Designing a helical minibinder for a phage tail terminator

This site asks a binder to cover a mixed surface of strands, loops and the end of a helix, where nonpolar side chains lie close to charged groups and backbone atoms. Burying the nonpolar parts is favorable, but any polar group buried with them needs a partner to replace the water it loses. The target is the tail terminator of an unclassified Caudoviricetes phage, or possibly one domain of it. All structures and effects described here are unverified predictions from a structural model.

Target sequence: MDYEKALVRGIGETLALETDVLSWIDPDATGAYSDAQAGLYVGAVPSSPRRAVAMNSYTVAMHPDPIIGVQFHYAAQDPEDLTEMAQAVSDVLEGRWGGMLGSVRLVASAWQSGTPLGQDANGREQRTENYYLTIARSIPNR

Starting binder sequence: SDLSPDLIEYIEFLIRSAEYAMDEIENIDEDDDNAFEEIQENQQIIAIYLQQILRILERYLESQ

The two are predicted to dock like this:
Amino acid sequence: MDYEKALVRGIGETLALETDVLSWIDPDATGAYSDAQAGLYVGAVPSSPRRAVAMNSYTVAMHPDPIIGVQFHYAAQDPEDLTEMAQAVSDVLEGRWGGMLGSVRLVASAWQSGTPLGQDANGREQRTENYYLTIARSIPNR
Amino acid sequence: SDLSPDLIEYIEFLIRSAEYAMDEIENIDEDDDNAFEEIQENQQIIAIYLQQILRILERYLESQ
């Protein structure tokens, strides 16, 4: 199983369930985008929405248990929306321990860093934040 | 302590993970060309686990 792909899906589903602000846009699903919430994507932030956030994952360590980094790239025309999206992610992930993120068993999650990026070509303010998540191996043959 | 057994188990898990990285440092051959880099990598891993413990405890204390 690809831990990173499963983790990103689990985070997306959890953020959509536990916040009023974020709507997860499953890259494997078909359907219309929602305008009522900020879209949460995998990969690149799309150019057209007033506000959006995207996730990308990377491996930080594999032993003794995986530590996976997840970078959130926020973009918003209104700085208040930027803060609101980042706070929604923090409310769910900062200091989170135990339980499942989709099919992945979480040990712990914590904010690691963030960087302002200035404006994009459409005048949206941007920033990134990185969270490091430690995952428990739950199946011996993984 | 008012900490739940499950929370204690996860903190202990993180402590054991940090101890593993500390043991890795103790086993590094100081004459190995990669020794300095390996020490730094394990120190960073230890710091990550300790930071995660701190954030869990901060979140718990805020909920009291």
């Amino acid at each position: 199983m690809d831990y990173e792909k499963a983790l990103v899906r689990g985070i997306g589903e959890t953020l959509a369930l536990e916040t009023d602000v974020l709507s997860w846009i499953d890259p494997d699903a078909t359907g219309a985008y929602s305008d009522a919430q900020a879209g949460l994507y995998v990969g690149a932030v799309p150019s057209s929405p007033r506000r959006a956030v995207a996730m990308n994952s990377y491996t930080v360590a594999m032993h003794p248990d995986p530590i996976i980094g997840v970078q959130f790239h926020y973009a918003a025309q209104d700085p208040e929306d930027l803060t609101e999206m980042a706070q929604a992610v923090s409310d769910v992930l900062e200091g989170r321990w135990g339980g499942m993120l989709g099919s992945v068993r979480l040990v712990a999650s914590a904010w690691q860093s963030g960087t302002p990026l200035g404006q994009d070509a459409n005048g949206r303010e941007q920033r990134t934040e990185n969270y490091y998540l430690t995952i428990a191996r739950s199946i011996p043959n993984r | 302590s008012d900490l739940s057994p499950d929370l204690i188990e996860y903190i202990e898990f993180l402590i054991r993970s940090a101890e593993y990285a500390m043991d890795e440092i103790e086993n590094i051959d100081e004459d190995d060309d990669n020794a300095f880099e390996e020490i730094q990598e394990n120190q960073q891993i230890i710091a990550i686990y300790l930071q995660q413990i701190l954030r869990i405890l901060e979140r718990y204390l805020e909920s009291q």

The 64-residue binder meets the target with two helices. Helix 1 runs from the target's Trp97 past Val107 to the loop holding Pro64 and Asp65, while helix 2 reaches from Ala61 and Ile67 to Glu94. Each trial makes replacements in the incumbent, the best design so far, and is compared with it.

The first trial, S17N in helix 1, is predicted to bind better. Ser17 only rests against the target's Pro64. Asparagine keeps that contact and adds a hydrogen bond to the target's Asp65, probably because its amide reaches farther than a hydroxyl. Although the binder's Tyr10 loses its hydrogen bond to target Arg105, this variant becomes the incumbent.

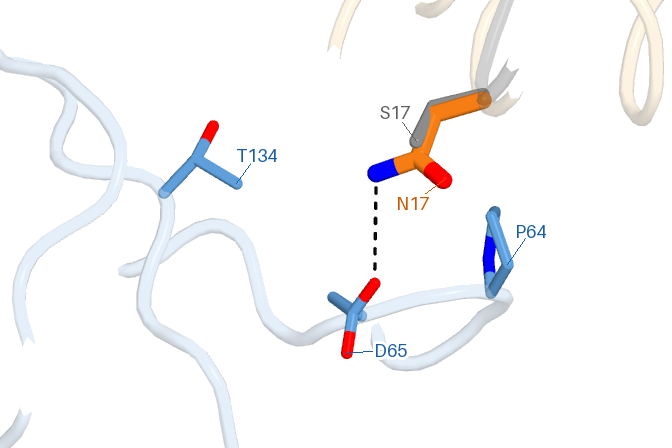
S17N near target Pro64, Asp65 and Thr134, with the old side chain in gray, the new one in orange and target residues in blue. Throughout, dashed lines are the polar contacts of just the one model drawn; only those that persist from model to model count as bonds in the text.

At the same position, N17L is predicted to bind far worse. Leucine is about the size of asparagine but cannot hydrogen bond to Asp65, and it holds no lasting contact with the target, even at Pro64. This acidic loop seems to favor a polar neighbor, and Asn17 stays.

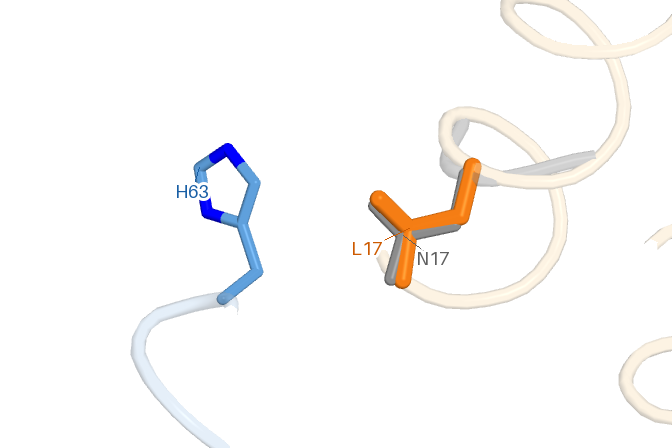
N17L near target His63, with the old binder laid onto the new pose.

L7Q, near the start of helix 1, is predicted to be strongly deleterious. Leu7 lies against the indole ring of the target's Trp97, whereas with glutamine the binder has no reliable placement. A polar amide is probably a poor cover for that ring.

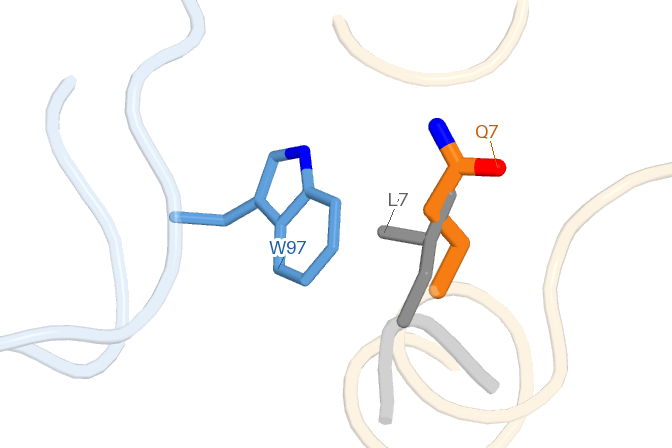
L7Q beside target Trp97.

L7R is also predicted to bind much worse. Arginine can stack on tryptophan in some settings, but here it leaves the binding geometry uncertain. Both polar replacements suggest that the contact with Trp97 needs a nonpolar side chain, and the incumbent keeps Leu7.

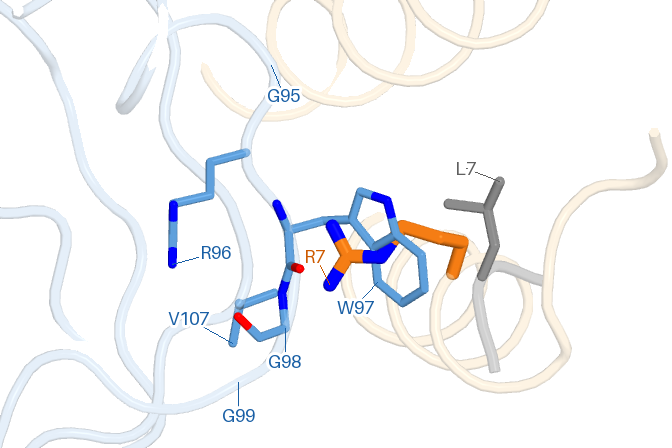
L7R laid onto the earlier design's pose, near target Arg96, Trp97 and Val107.

With L7F, the design is predicted to bind far better. Phenylalanine meets Trp97 as leucine does, and its broader face may cover the indole more fully. Contacts also shift elsewhere: the binder's Phe13, Tyr20 and Ile56 now reach target Ala136, His63 and Gly95, respectively, while its Asp6 eases away from Trp97 and its Arg55 lies less closely against Glu94. Some of the gain may come from this reseating. Phe7 joins Asn17 in the incumbent.

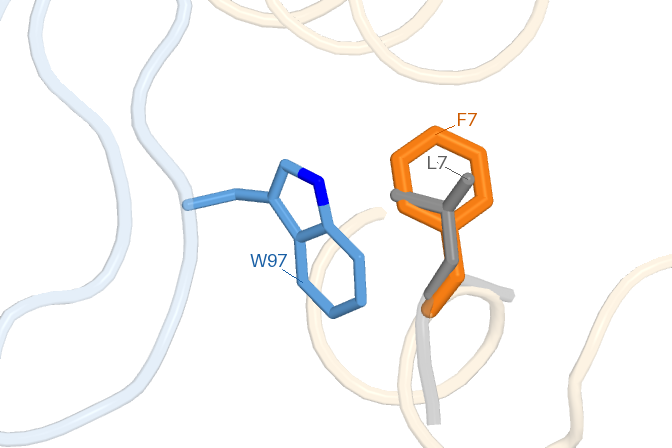
L7F beside target Trp97.

R59Q, late in helix 2, is predicted to be neutral. Arg59 hydrogen bonds to the backbone of the target's Asp91 and Glu94 and touches Gly95 and Arg96, bringing like charges together at the latter. Glutamine keeps only the Gly95 contact. Lost bonds and relieved repulsion may cancel, and Arg59 remains.

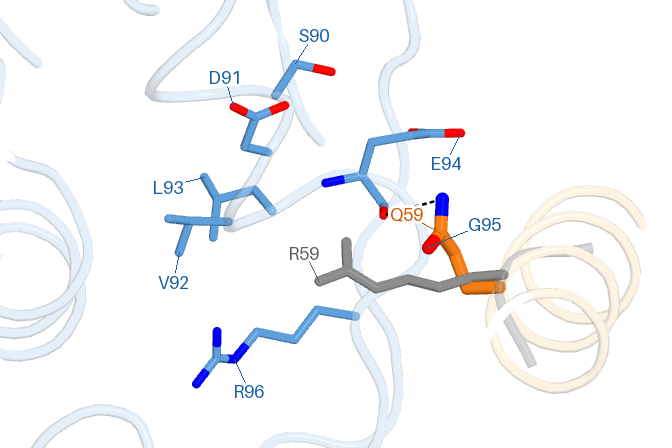
R59Q near target Asp91, Glu94, Gly95 and Arg96.

The helix 1 pair F7W+E9R is predicted to be highly deleterious. In the incumbent, Phe7 sits on the target's Trp97 and Glu9 just grazes its Arg142; the variant cannot be placed with confidence. Tryptophan may be too bulky, or the new arginine may repel Arg142, but the trial cannot separate these explanations.

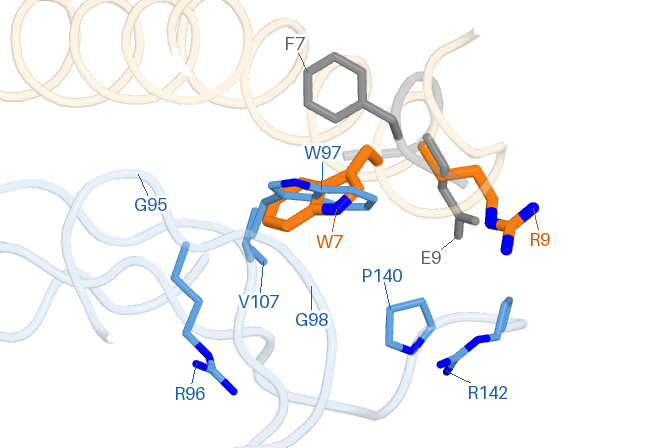
F7W+E9R laid onto the earlier design's pose, near target Trp97, Val107 and Arg142.

In helix 2, I45F+R55E is predicted to bind worse. Phe45 extends the isoleucine's contact with target Ala61 to Val60. Glu55 still touches target Ala110, but it loses the arginine's hydrogen bond to the Trp111 backbone and turns a salt bridge with Glu94 into a meeting of like charges. The charge reversal is the likelier cause, though neither replacement is tested alone, and neither is kept.

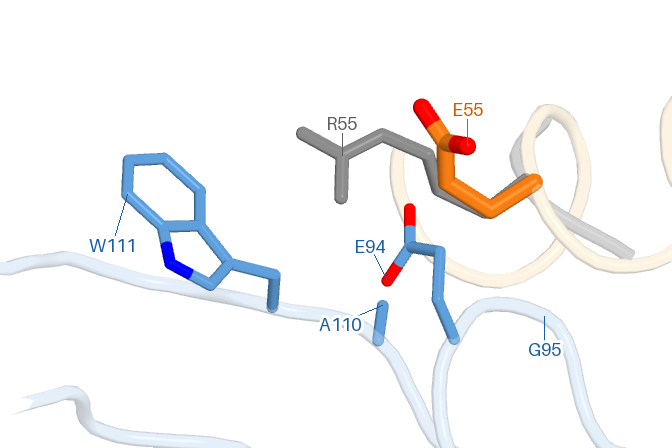
R55E near target Glu94, Ala110 and Trp111.

Y60I, toward the end of helix 2, is predicted to bind much worse. The incumbent's Tyr60 leans on the target's Trp97, and the shorter, branched isoleucine finds no stable contact. Across the interface, the binder's Phe13, Leu14 and Tyr20 lose touch with Ala136, Thr134 and His63, respectively. The tyrosine ring may therefore help seat the whole binder.

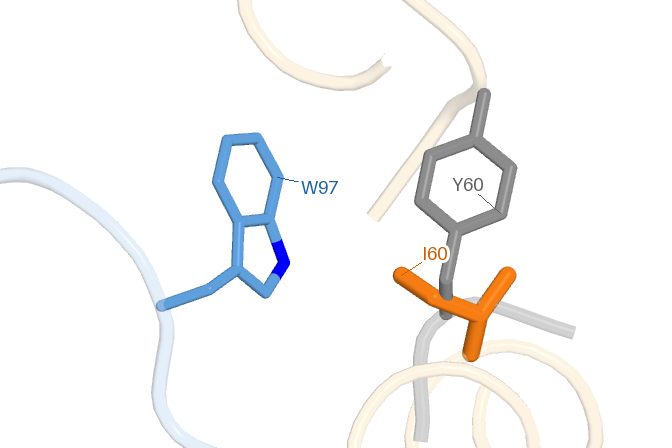
Y60I beside target Trp97.

Y10F is predicted to make essentially no difference. Either ring lies across the target's Trp97, Gly98 and Val107, so the ring appears to matter more than the hydroxyl at this helix 1 position. The incumbent retains Tyr10.

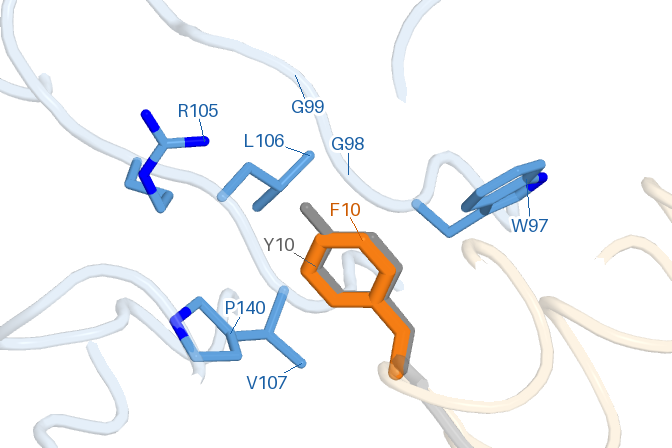
Y10F near target Trp97, Gly98, Arg105 and Val107.

Made alone, R55Y is predicted to be deleterious. Tyrosine touches the target's Glu94, Ala110 and Trp111, and the binder's Gln51 picks up a hydrogen bond to the Trp111 backbone. These contacts apparently do not make up for the arginine's salt bridge and its own backbone bond, which suggests that positive charge matters next to Glu94.

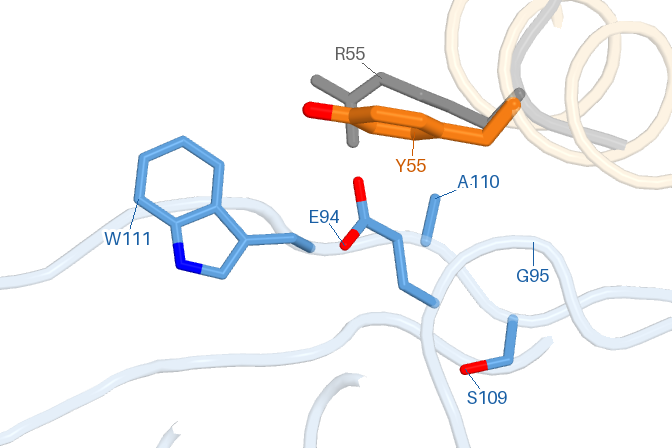
R55Y near target Glu94, Ala110 and Trp111.

L14Y+I48D, one replacement in each helix, is predicted to bind far worse. The binder's Leu14 fits against target Val107, Ala108 and Thr134, and its Ile48 against Ile67 and Tyr132. After the change, no dependable binding arrangement emerges. Crowding by tyrosine and burial of an aspartate charge are both plausible causes, and both original residues stay.

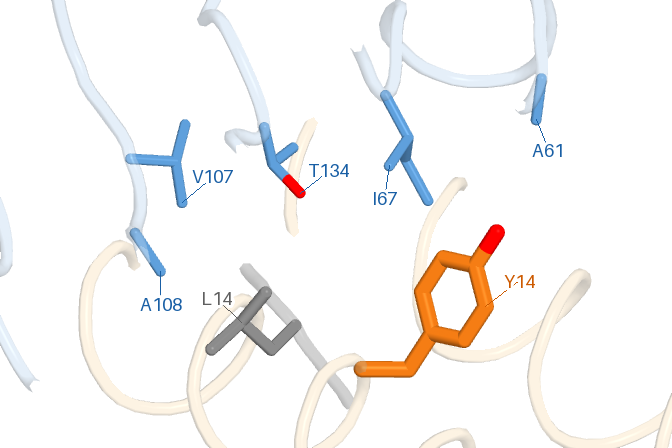
L14Y near target Ile67, Val107, Ala108 and Thr134.

E9A is predicted to be neutral. Glu9 only brushes the target's Arg142, and alanine makes no persistent contact, so this side chain seems to contribute little. The incumbent is unchanged.

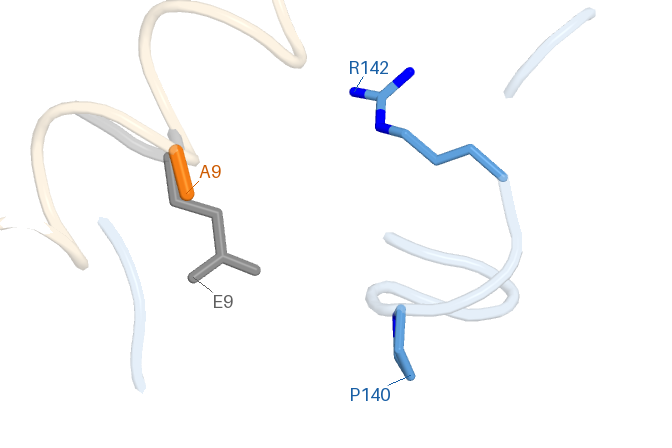
E9A near target Pro140 and Arg142.

Replacing an aromatic residue in each helix, F13R+Y49R is predicted to be beneficial. Arg13 keeps the phenylalanine's contacts with target Val107 and Ala136 and turns a simple contact with Asp65 into a salt bridge. Arg49 lies against target Ile67, as the tyrosine does, and adds hydrogen bonds to Thr134 and the backbone of His63 and Asp65. The binder's Asn17 also settles against Asp65. Arginine plausibly suits both places because its hydrocarbon stem covers nonpolar surface while its tip pairs with the acidic loop. The credit belongs to the pair, and both enter the incumbent.

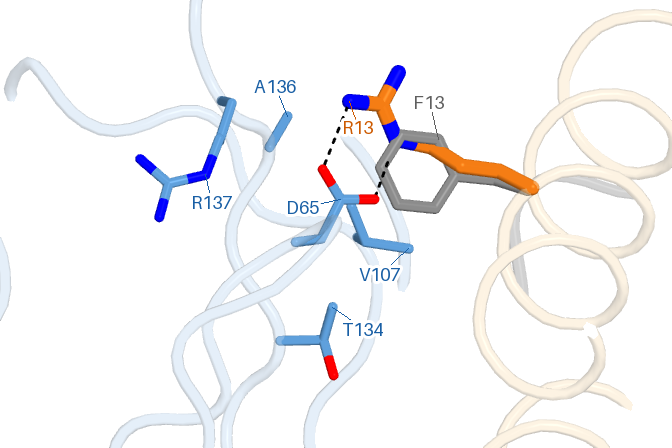
F13R near target Asp65, Val107 and Ala136.

I48H+R55D, in helix 2, is predicted to be strongly deleterious. His48 stays against the target's Tyr132 and hydrogen bonds to Gln112, but gives up the isoleucine's contact with Ile67. Asp55 loses the arginine's interactions and puts negative charge beside Glu94. The binder's Leu14 and Arg49 also let go of Thr134. The result fits the earlier trials at position 55, although histidine may share the responsibility.

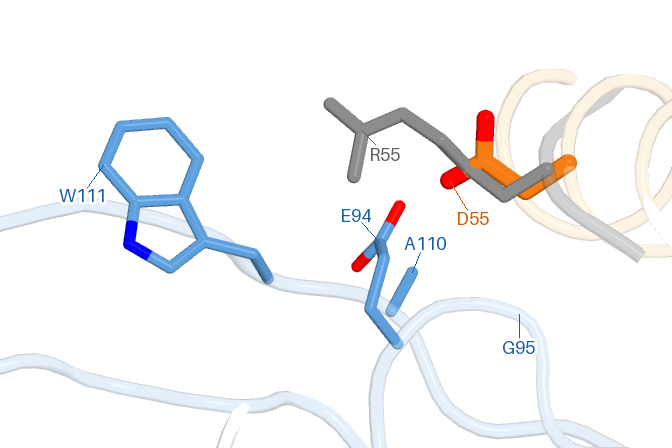
R55D near target Glu94, Ala110 and Trp111.

In helix 1, D6S+R13E is predicted to bind far worse. Aspartate and serine at position 6 both merely skim the target's Trp97. Glu13 forms salt bridges with target Arg105 and Arg142, but faces the like charge of Asp65 and leaves Ala136. The binder's Arg49 also loses its bond to the His63 backbone, and its Tyr60 parts from Trp97. The charge reversal is the stronger suspect, though it is not isolated, and new salt bridges do not rescue the pair.

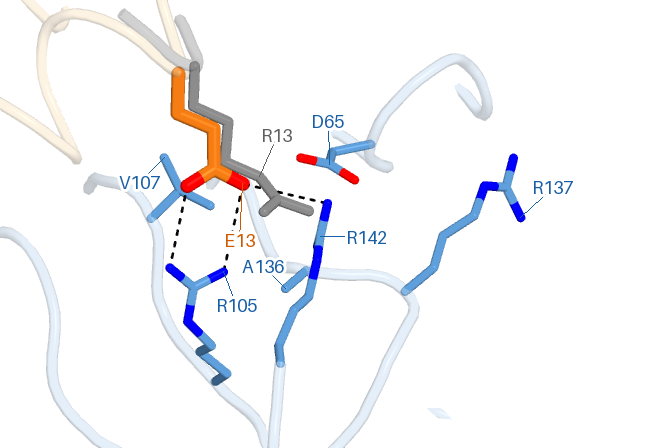
R13E near target Asp65, Arg105, Ala136 and Arg142.

With F7M, the design is predicted to bind about as well as the incumbent. Methionine keeps the contact with the target's Trp97, while the binder's Asp6 returns to that ring and its Ile56 slips off Gly95 and Ala108. In this background a flexible nonpolar chain seems able to stand in for the aromatic ring, but Phe7 is retained.

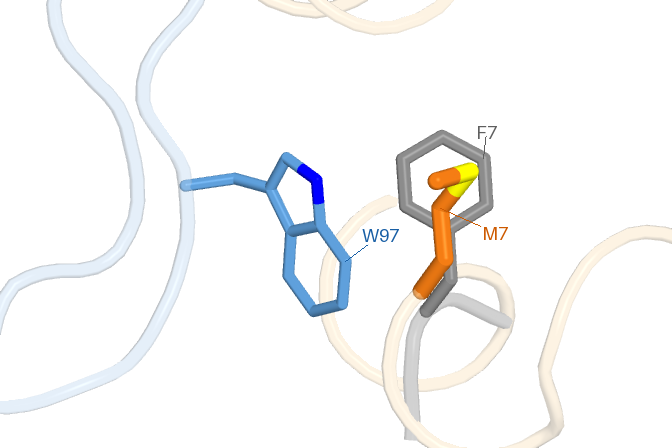
F7M beside target Trp97.

The best design overall carries L7F+F13R+S17N+Y49R. It is predicted to bind far better than the starting binder, and its interface is modelled with confidence.

Final binder sequence: SDLSPDFIEYIERLIRNAEYAMDEIENIDEDDDNAFEEIQENQQIIAIRLQQILRILERYLESQ

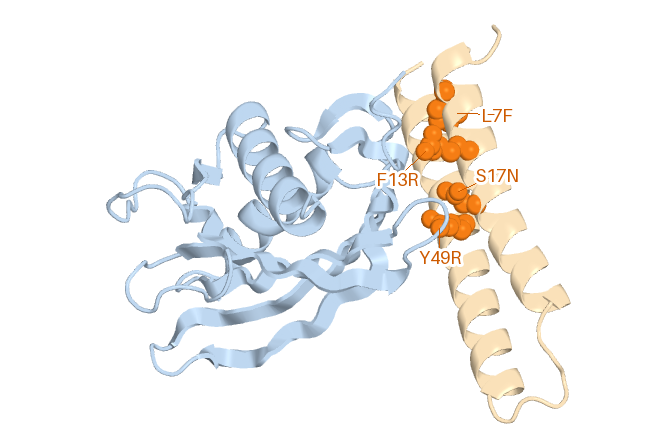
The final complex, with the target in pale blue, the binder in pale orange and side chains that differ from the start as orange spheres.

The predictions favor nonpolar cover for the target's Trp97: phenylalanine or methionine at binder position 7, tyrosine or phenylalanine at 10, and tyrosine at 60. They also favor keeping the binder's Leu14 and Ile48 against the strands, although these are changed only in pairs. Around the target's Asp65 loop, the preferred side chains are hydrogen bond donors and positive charges, namely Asn17 and the pair Arg13 and Arg49. The target's Glu94 is best matched by Arg55. The binder's Gln52 hydrogen bonds to Thr134 and the Tyr132 backbone in both the starting and final designs but is untested, while positions 9 and 59 tolerate alanine and glutamine.

The predictions argue against glutamine or arginine at binder position 7, leucine at 17, isoleucine at 60 and tyrosine at 55. With less certainty, since the evidence comes from paired replacements, they also disfavor acidic side chains facing the target's Asp65 or Glu94 and polar ones at binder position 48.